# Designing a minibinder for the competence transcription factor

The target is the competence transcription factor from Bacillota.

Target sequence: MYIEKNHYLINQGTYALVASYNEIYQTIIYDQKGTFYSQKRKIDILNEACMHYRMCNYDGSVKAMRKIFGYNKTPVMIGKHGIIATPTKSAKSYDCQFIFLANVLFYEKTPDGLFVEFPNHTRLKLNCSEYTFLEQCKRTTNCANYYYFGLTYIPPKQNKKNI

Starting binder: GAFEEFKEIVYDSGNEELKEVFENLVEAGVLSEKRDKAIKKIVKYLKKAKKKKKQEALIELIFTKMFRFVGGDENDEEFEELFDFE

A model of the two together, with the target as the first chain:
């Protein structure tokens, strides 16, 4: 049975957005409250969330971080309170998975693949290498640190002590 | 205490970016000695990692969870629930 949510808003309980490979639905939404199906593309869901929480679009959010860090697979800063979507591959790929790392309990490399587990015991097989996943964790932390603190704290280049 | 142990794990990693995040989270009041129960669970969890690269990735995930509390109301119950690795 498919639980349809075509007007789903990303929130703190969002776990992941993945391709559904379905004739009707483009996106499977893993959420704290259950698994939902949407006719919208993952990027459209992300874009609506960016506009809702930050009054900026998806492209603007990604371009800003790409400008600062030079990443090609840039984490998406959607809102305050740790709402950050991290891609497993190029966002242009239909099979790109967006993982909300703040909700990941742990990850595990097994002979059957790379998995993440969420607090409701949902396990998701990732479609990237462990090396890529570790890199995306690092990128997420770096981007989030700048996003949450770079505007609140004195940037390193403004420190008079370092003249 | 558990706070100092976590600090040592982060600083001993030799990763300046992780150190910066740690310091920012402390400055923001998200990481503090007052959250000893959760930090003890974090330290226990991190000590299980046998490889340096895995331990660093786990620290990254832990910090990502902590960003949920930047600029928000303190909720020690919710904070502790995010770090129940059992």

All structures and binding effects described here are predicted by computation, and none has been measured.

## 1. Asn24→Ile + Leu82→Ile

Does Asn24→Ile + Leu82→Ile hurt or help the starting design's binding?

It hurts predicted binding badly. Asn24, in binder helix 2, hydrogen-bonds to target Asn145 and rests against Phe149. Isoleucine keeps the Phe149 contact and reaches target Leu151, but its side chain cannot hydrogen-bond, which may explain the loss. Binder Ile82, in helix 5, only grazes the target. The starting design is kept.

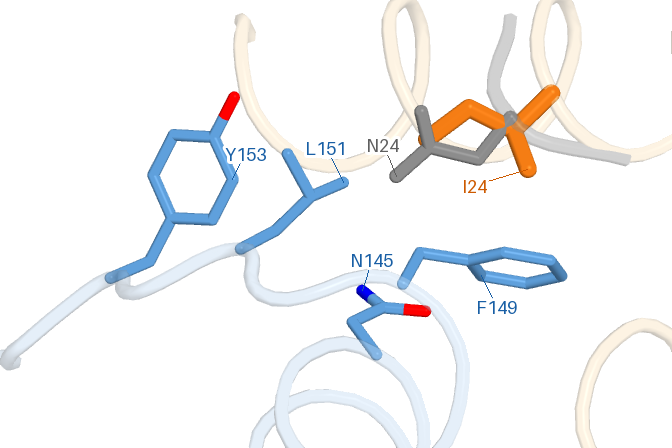
Asn24→Ile near target Asn145, Phe149 and Leu151, with the old side chain gray, the new one orange and target residues blue. These views use one predicted model apiece and draw its polar contacts as dashes; a bond that most other predictions lack is treated as absent in the text.

## 2. Lys53→Tyr + Lys54→Trp + Phe63→Leu

How does predicted affinity change with Lys53→Tyr + Lys54→Trp + Phe63→Leu?

It falls sharply. In binder helix 4, Tyr53 settles against target Leu134, and Trp54 stays on target Tyr107 while hydrogen-bonding to Glu130. Leu63 gives up phenylalanine's faint contact with target Thr141, and binder Lys65 loses its bond to the target's Ala102 backbone. These mixed changes do not readily explain so large a drop.

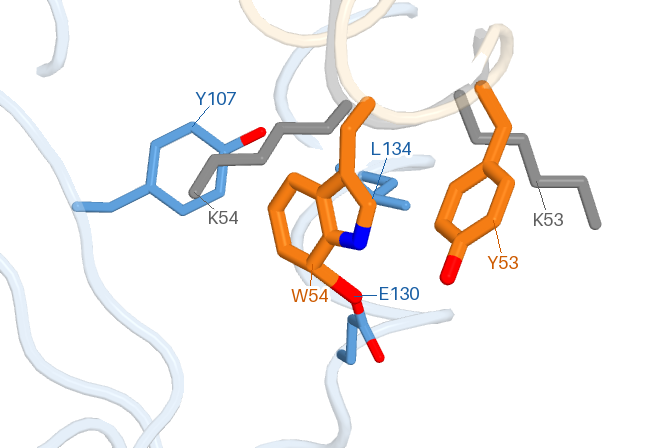
Lys54→Trp and Lys53→Tyr beside target Tyr107, Glu130 and Leu134.

## 3. Asn24→Tyr + Glu27→Met + Ala28→Phe

Does Asn24→Tyr + Glu27→Met + Ala28→Phe strengthen the binder's hold?

No, modelled binding gets much weaker. Both new rings lie against target Phe149, which the smaller residues already reached, and binder position 27 still makes no lasting contact. The added bulk seems to offer little in exchange for the lost hydrogen bond to target Asn145.

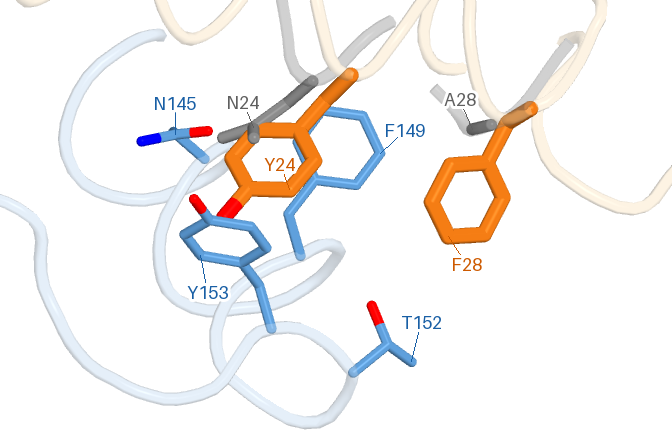
Asn24→Tyr and Ala28→Phe near target Asn145 and Phe149.

## 4. Asn24→Met + Glu27→Trp

Is Asn24→Met + Glu27→Trp a help or a hindrance to binding?

It is predicted to be a hindrance. Binder Met24 touches target Phe149 and Leu151 but forfeits the bond to Asn145, while Trp27 finds no stable partner. Even a flexible nonpolar chain appears to be a poor substitute for the amide at position 24.

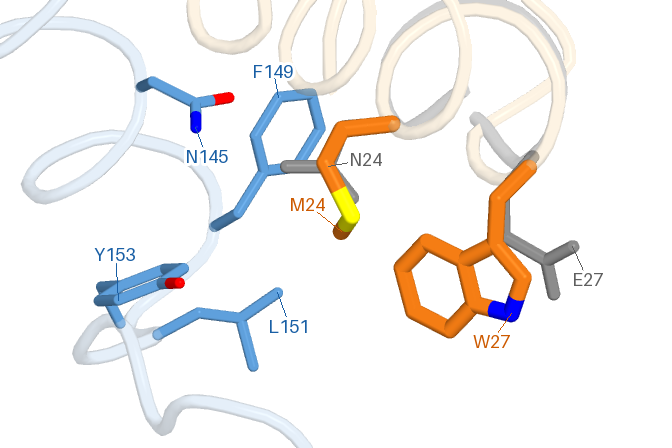
Asn24→Met and Glu27→Trp with target Asn145, Phe149 and Leu151.

## 5. Glu60→Lys + Arg68→Lys

What happens to predicted affinity with Glu60→Lys + Arg68→Lys?

It holds about steady. Despite the charge reversal, binder position 60 keeps its hydrogen bonding to target Thr141, leaving Cys137 and gaining a bond to Asn142. Binder Lys68 preserves arginine's contacts with target His81, Ala102 and Asn103 and adds a bond to the target's Gln12 backbone. Keeping the main partners probably explains the tolerance. The starting design remains the best so far.

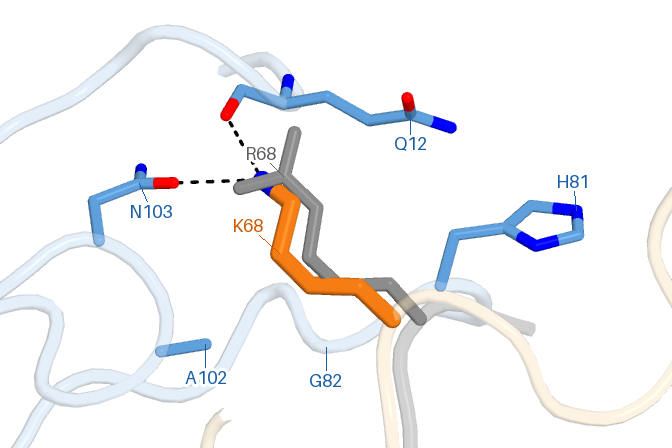
Arg68→Lys among target Gln12, His81, Ala102 and Asn103.

## 6. Glu17→Asp + Ala57→Ile + Thr64→Leu

Does Glu17→Asp + Ala57→Ile + Thr64→Leu tighten the binder's grip?

Yes, predicted binding is much stronger. In helix 4, Ala57 reached only target Leu134, whereas isoleucine also meets Tyr107, Glu130 and Phe133. Binder Leu64 retains threonine's contacts with target Leu101 and Ala102 and adds Thr140. In helix 2, the shorter Asp17 loses a salt bridge to target Lys138 and a hydrogen bond to Asn142.

Fuller packing against a largely nonpolar surface is the likely benefit, although no mutation can be credited alone. All three are carried forward in the new best design so far.

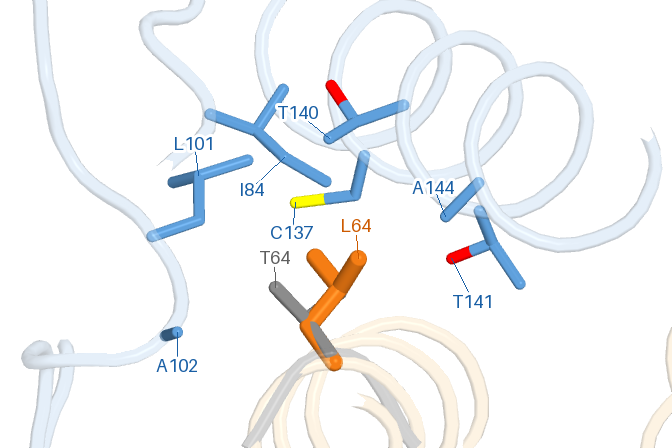
Thr64→Leu among target Leu101, Ala102, Thr140 and Thr141.

## 7. Tyr45→Leu + Leu64→Tyr + Phe67→Val

Does Tyr45→Leu + Leu64→Tyr + Phe67→Val hurt or help this new design?

It greatly hurts computed binding. Tyr45, in binder helix 3, bonded to the backbone of target Leu105 and leaned on Phe106; leucine merely brushes Leu105. Binder Val67 keeps target Tyr148 and Phe149 but no longer reaches Ala144 or Asn145. Binder Tyr64 gains hydrogen bonds to the backbone of target Gly82 and Ile84, yet these apparently cannot offset the combined costs.

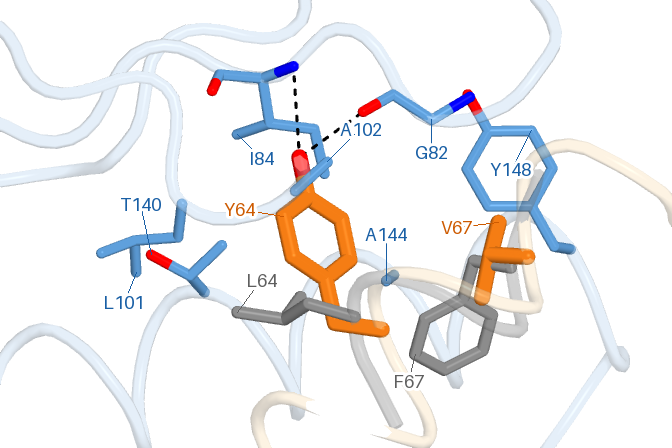
Leu64→Tyr and Phe67→Val with target Gly82, Ile84, Ala144 and Tyr148.

## 8. Glu20→Leu + Leu61→Phe + Lys65→Tyr

How does predicted affinity respond to Glu20→Leu + Leu61→Phe + Lys65→Tyr?

It drops steeply. Binder Phe61 leaves target Leu101 and spreads across Val104, Phe106, Tyr107, Phe133 and Cys137. Tyr65 loses lysine's hydrogen bonds to the backbone of target Ala102 and Val104, and Leu20 trades a bond to target Asn145 for contact with Tyr153. Wider packing may not compensate for losing these polar anchors.

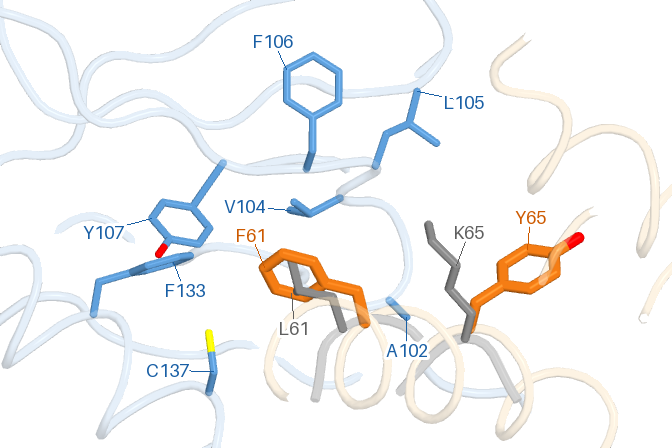
Leu61→Phe and Lys65→Tyr near target Ala102, Val104, Tyr107 and Phe133.

## 9. Asn24→Trp + Phe67→Trp + Phe85→Leu

Does the binder hold on more firmly with Asn24→Trp + Phe67→Trp + Phe85→Leu?

No, its predicted hold is far weaker. Both tryptophans touch target Phe149, but neither keeps its predecessor's contact with Asn145, which also loses binder Glu20 and Val21 as partners. In the binder's terminal loop, Phe85 covered target Leu105 and Phe106, while leucine scarcely reaches Leu105. Losses at either site could contribute.

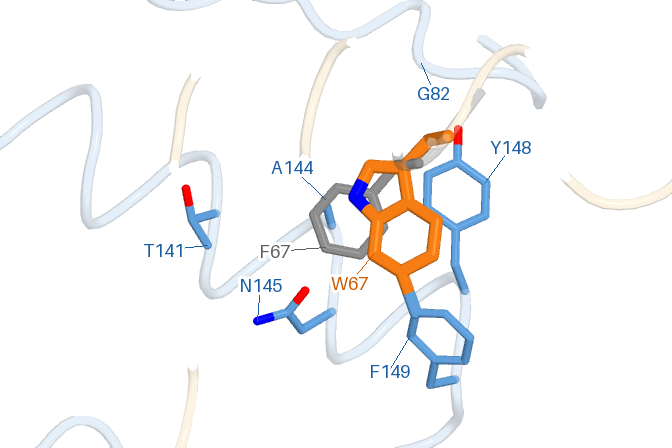
Phe67→Trp beside target Ala144, Asn145, Tyr148 and Phe149.

## 10. Asn24→Phe + Tyr45→Val + Lys54→Tyr

Does binding gain or suffer from Asn24→Phe + Tyr45→Val + Lys54→Tyr?

It suffers heavily in the prediction, and the binder shifts on the target. Phe24 cannot bond to target Asn145, and Val45 loses touch with target Leu105 and Phe106. Tyr54 simply rests on target Tyr107, as lysine did. Releasing contacts on both helix 2 and helix 3 may be what lets the binder slip.

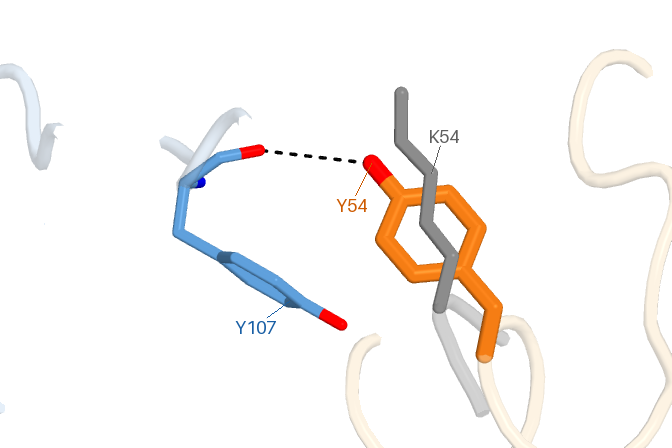
Lys54→Tyr beside target Tyr107.

## 11. Asn24→Ile + Leu64→Asn

What does Asn24→Ile + Leu64→Asn do to predicted affinity?

It lowers it greatly. Binder Ile24 again lacks the bond to target Asn145. Asn64 keeps target Leu101 and hydrogen-bonds to Thr141, but loses leucine's packing against Ala102 and Thr140. A polar amide probably suits this site less well than leucine, though the mutation at 24 could also account for the fall.

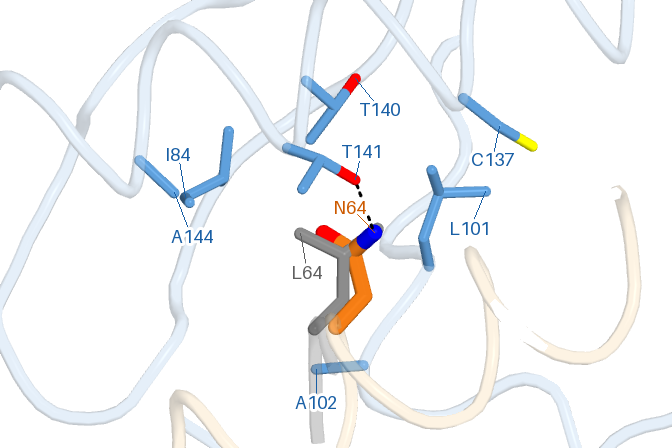
Leu64→Asn among target Leu101, Ala102, Thr140 and Thr141.

## 12. Lys53→Gln + Glu56→Gln + Lys65→Thr

Does Lys53→Gln + Glu56→Gln + Lys65→Thr strengthen binding?

No, modelled binding weakens severely as the binder moves from its earlier position. Gln53 loses target Glu130 and Leu134, while position 56 moves from the fringe of target Leu134 and Lys138 to Phe106. Thr65 ends up against target Ala144. Threonine is plausibly too short to replace lysine's bonds to the target backbone at Ala102 and Val104.

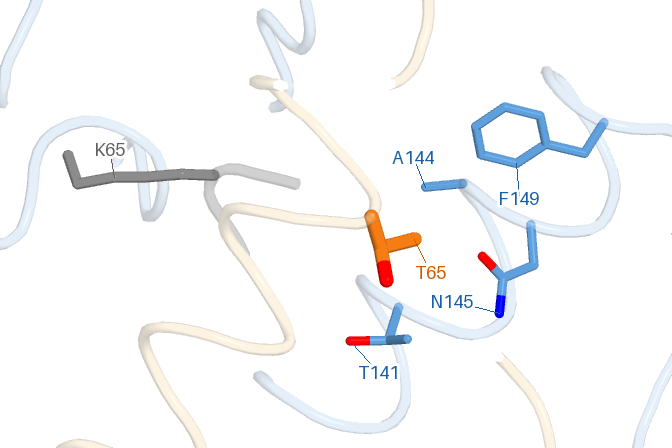
Lys65→Thr near target Thr141, Ala144 and Asn145, with the old binder laid onto the new pose.

## 13. Lys65→Arg + Phe67→Tyr

Does the conservative pair Lys65→Arg + Phe67→Tyr help or hurt?

It hurts predicted binding. Binder Arg65 bonds to the target backbone at Val104 and Leu105 instead of Ala102 and Val104, and binder Leu64 also loses Ala102. Tyr67 keeps the same partners as phenylalanine. Either the altered bonding or the added hydroxyl may fit less well; this candidate cannot separate them.

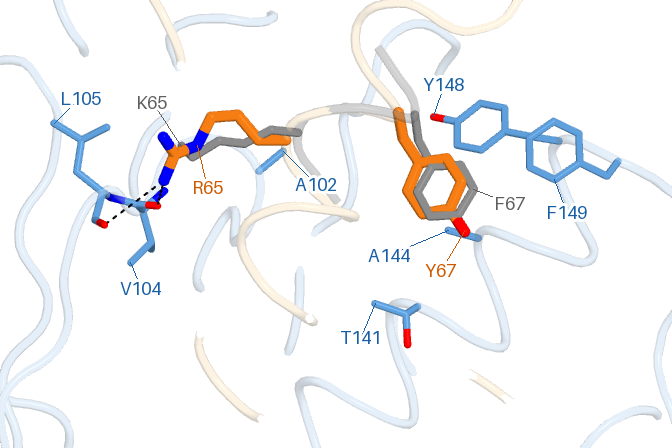
Phe67→Tyr and Lys65→Arg with target Ala102, Val104, Leu105 and Tyr148.

## 14. Glu20→Met + Asn24→Leu + Tyr45→Ile

Where does Glu20→Met + Asn24→Leu + Tyr45→Ile leave predicted affinity?

It falls below that of the best design so far. Binder Met20 and Leu24 lie against target Tyr153 and Phe149 respectively, but both lose their predecessors' bonds to Asn145. Ile45 no longer engages target Leu105 or Phe106. Removing hydrogen-bonding groups again looks costly.

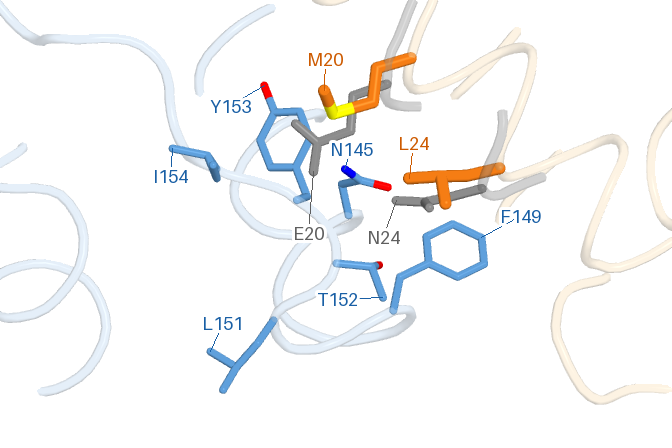
Asn24→Leu and Glu20→Met near target Asn145, Phe149 and Tyr153.

## 15. Leu25→Lys + Leu82→Pro

Does Leu25→Lys + Leu82→Pro give the binder a stronger hold?

No, predicted binding is far weaker, and the binder docks differently. Leu25 sat against target Phe149, whereas Lys25 bonds to the backbone of target Ala102 and Val104. Binder position 82 goes from skimming target Leu105 to skimming Asn145. A charge at a nonpolar contact and a proline in a helix could each upset the original arrangement.

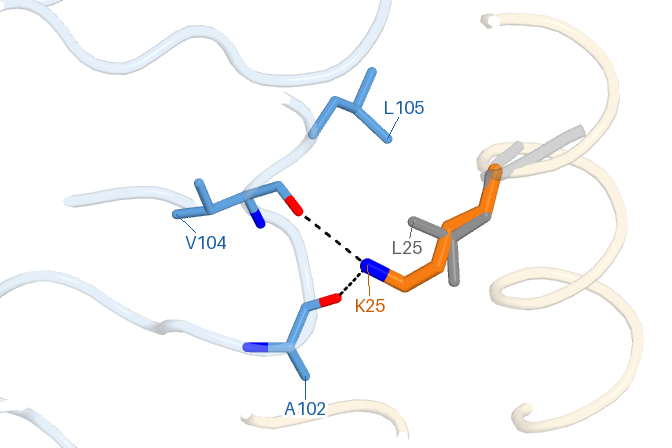
Leu25→Lys near target Ala102, Val104 and Leu105, with the old binder laid onto the new pose.

## 16. Glu20→His + Lys65→Met

Is binding helped or harmed by Glu20→His + Lys65→Met?

It is predicted to be greatly harmed. The binder cannot be placed reliably, so its new contacts are unknown. Previously, Glu20 bonded to target Asn145, and Lys65 to the target backbone. Methionine has roughly lysine's reach without its hydrogen-bond-donating amine, which offers a tentative explanation.

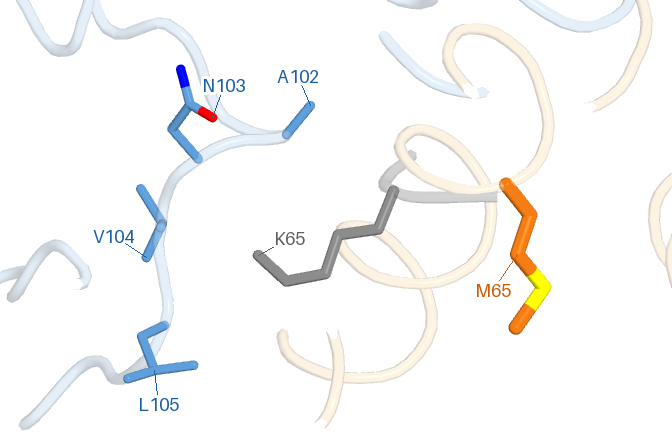
Lys65→Met near target Ala102 and Val104, with the variant laid onto the earlier design's pose.

## 17. Glu60→Asn + Phe85→Tyr

How does predicted affinity change with Glu60→Asn + Phe85→Tyr?

It rises. Like glutamate, binder Asn60 touches target Cys137 and Lys138 and hydrogen-bonds to Thr141, while Tyr85 keeps an aromatic ring on target Leu105 and Phe106. Elsewhere, binder Asp17 gains a bond to target Asn142, and binder Tyr45 loses its bond to the Leu105 backbone. Such similar contacts leave the gain unexplained. Both mutations are kept.

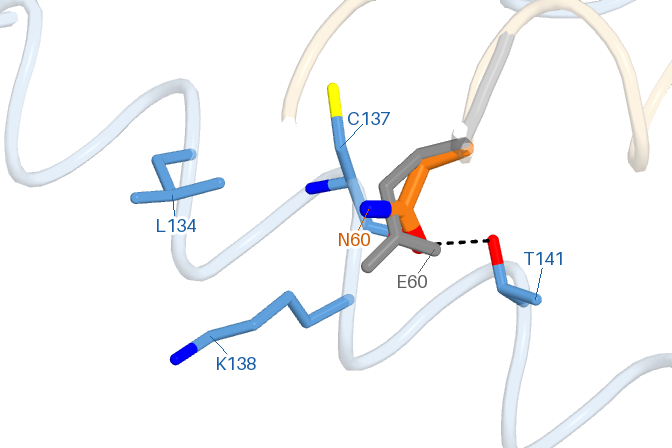
Glu60→Asn beside target Cys137, Lys138 and Thr141.

## The resulting design and what the target wants

Candidate 17 is the best overall, with far better predicted binding than the start. It carries Glu17→Asp + Ala57→Ile + Glu60→Asn + Thr64→Leu + Phe85→Tyr.

Final binder: GAFEEFKEIVYDSGNEDLKEVFENLVEAGVLSEKRDKAIKKIVKYLKKAKKKKKQEILINLIFLKMFRFVGGDENDEEFEELFDYE

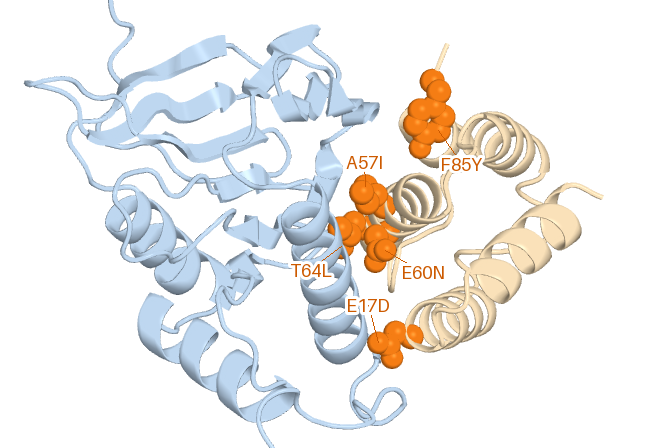
The final complex, with the target pale blue, the binder pale orange and side chains that differ from the start as orange spheres.

The predictions favor an interface built around binder helix 4, with medium-sized aliphatic side chains at 57, 61 and 64 covering the target around Leu101, Phe133, Leu134 and Cys137. Beside these, they favor lysine at 65 to bond to the target backbone and phenylalanine at 67 against target Ala144, Tyr148 and Phe149. Position 60 accepts several polar residues that bond to target Thr141, with asparagine in the best design, and 68 appears to accept arginine or lysine.

On the flanks, the predictions favor binder Asn24 bonded to target Asn145, nonpolar Leu25 against target Phe149, and aromatic rings at binder positions 45 and 85 against target Phe106.

They disfavor hydrophobic or aromatic replacements for Asn24, substitutes for Lys65 or Phe67, asparagine or tyrosine at 64, and removal of the rings at 45 and 85. Because every candidate combines mutations, these preferences are inferences. Together they point toward adding nonpolar packing along helix 4 while preserving the hydrogen bonds of binder Asn24 and Lys65.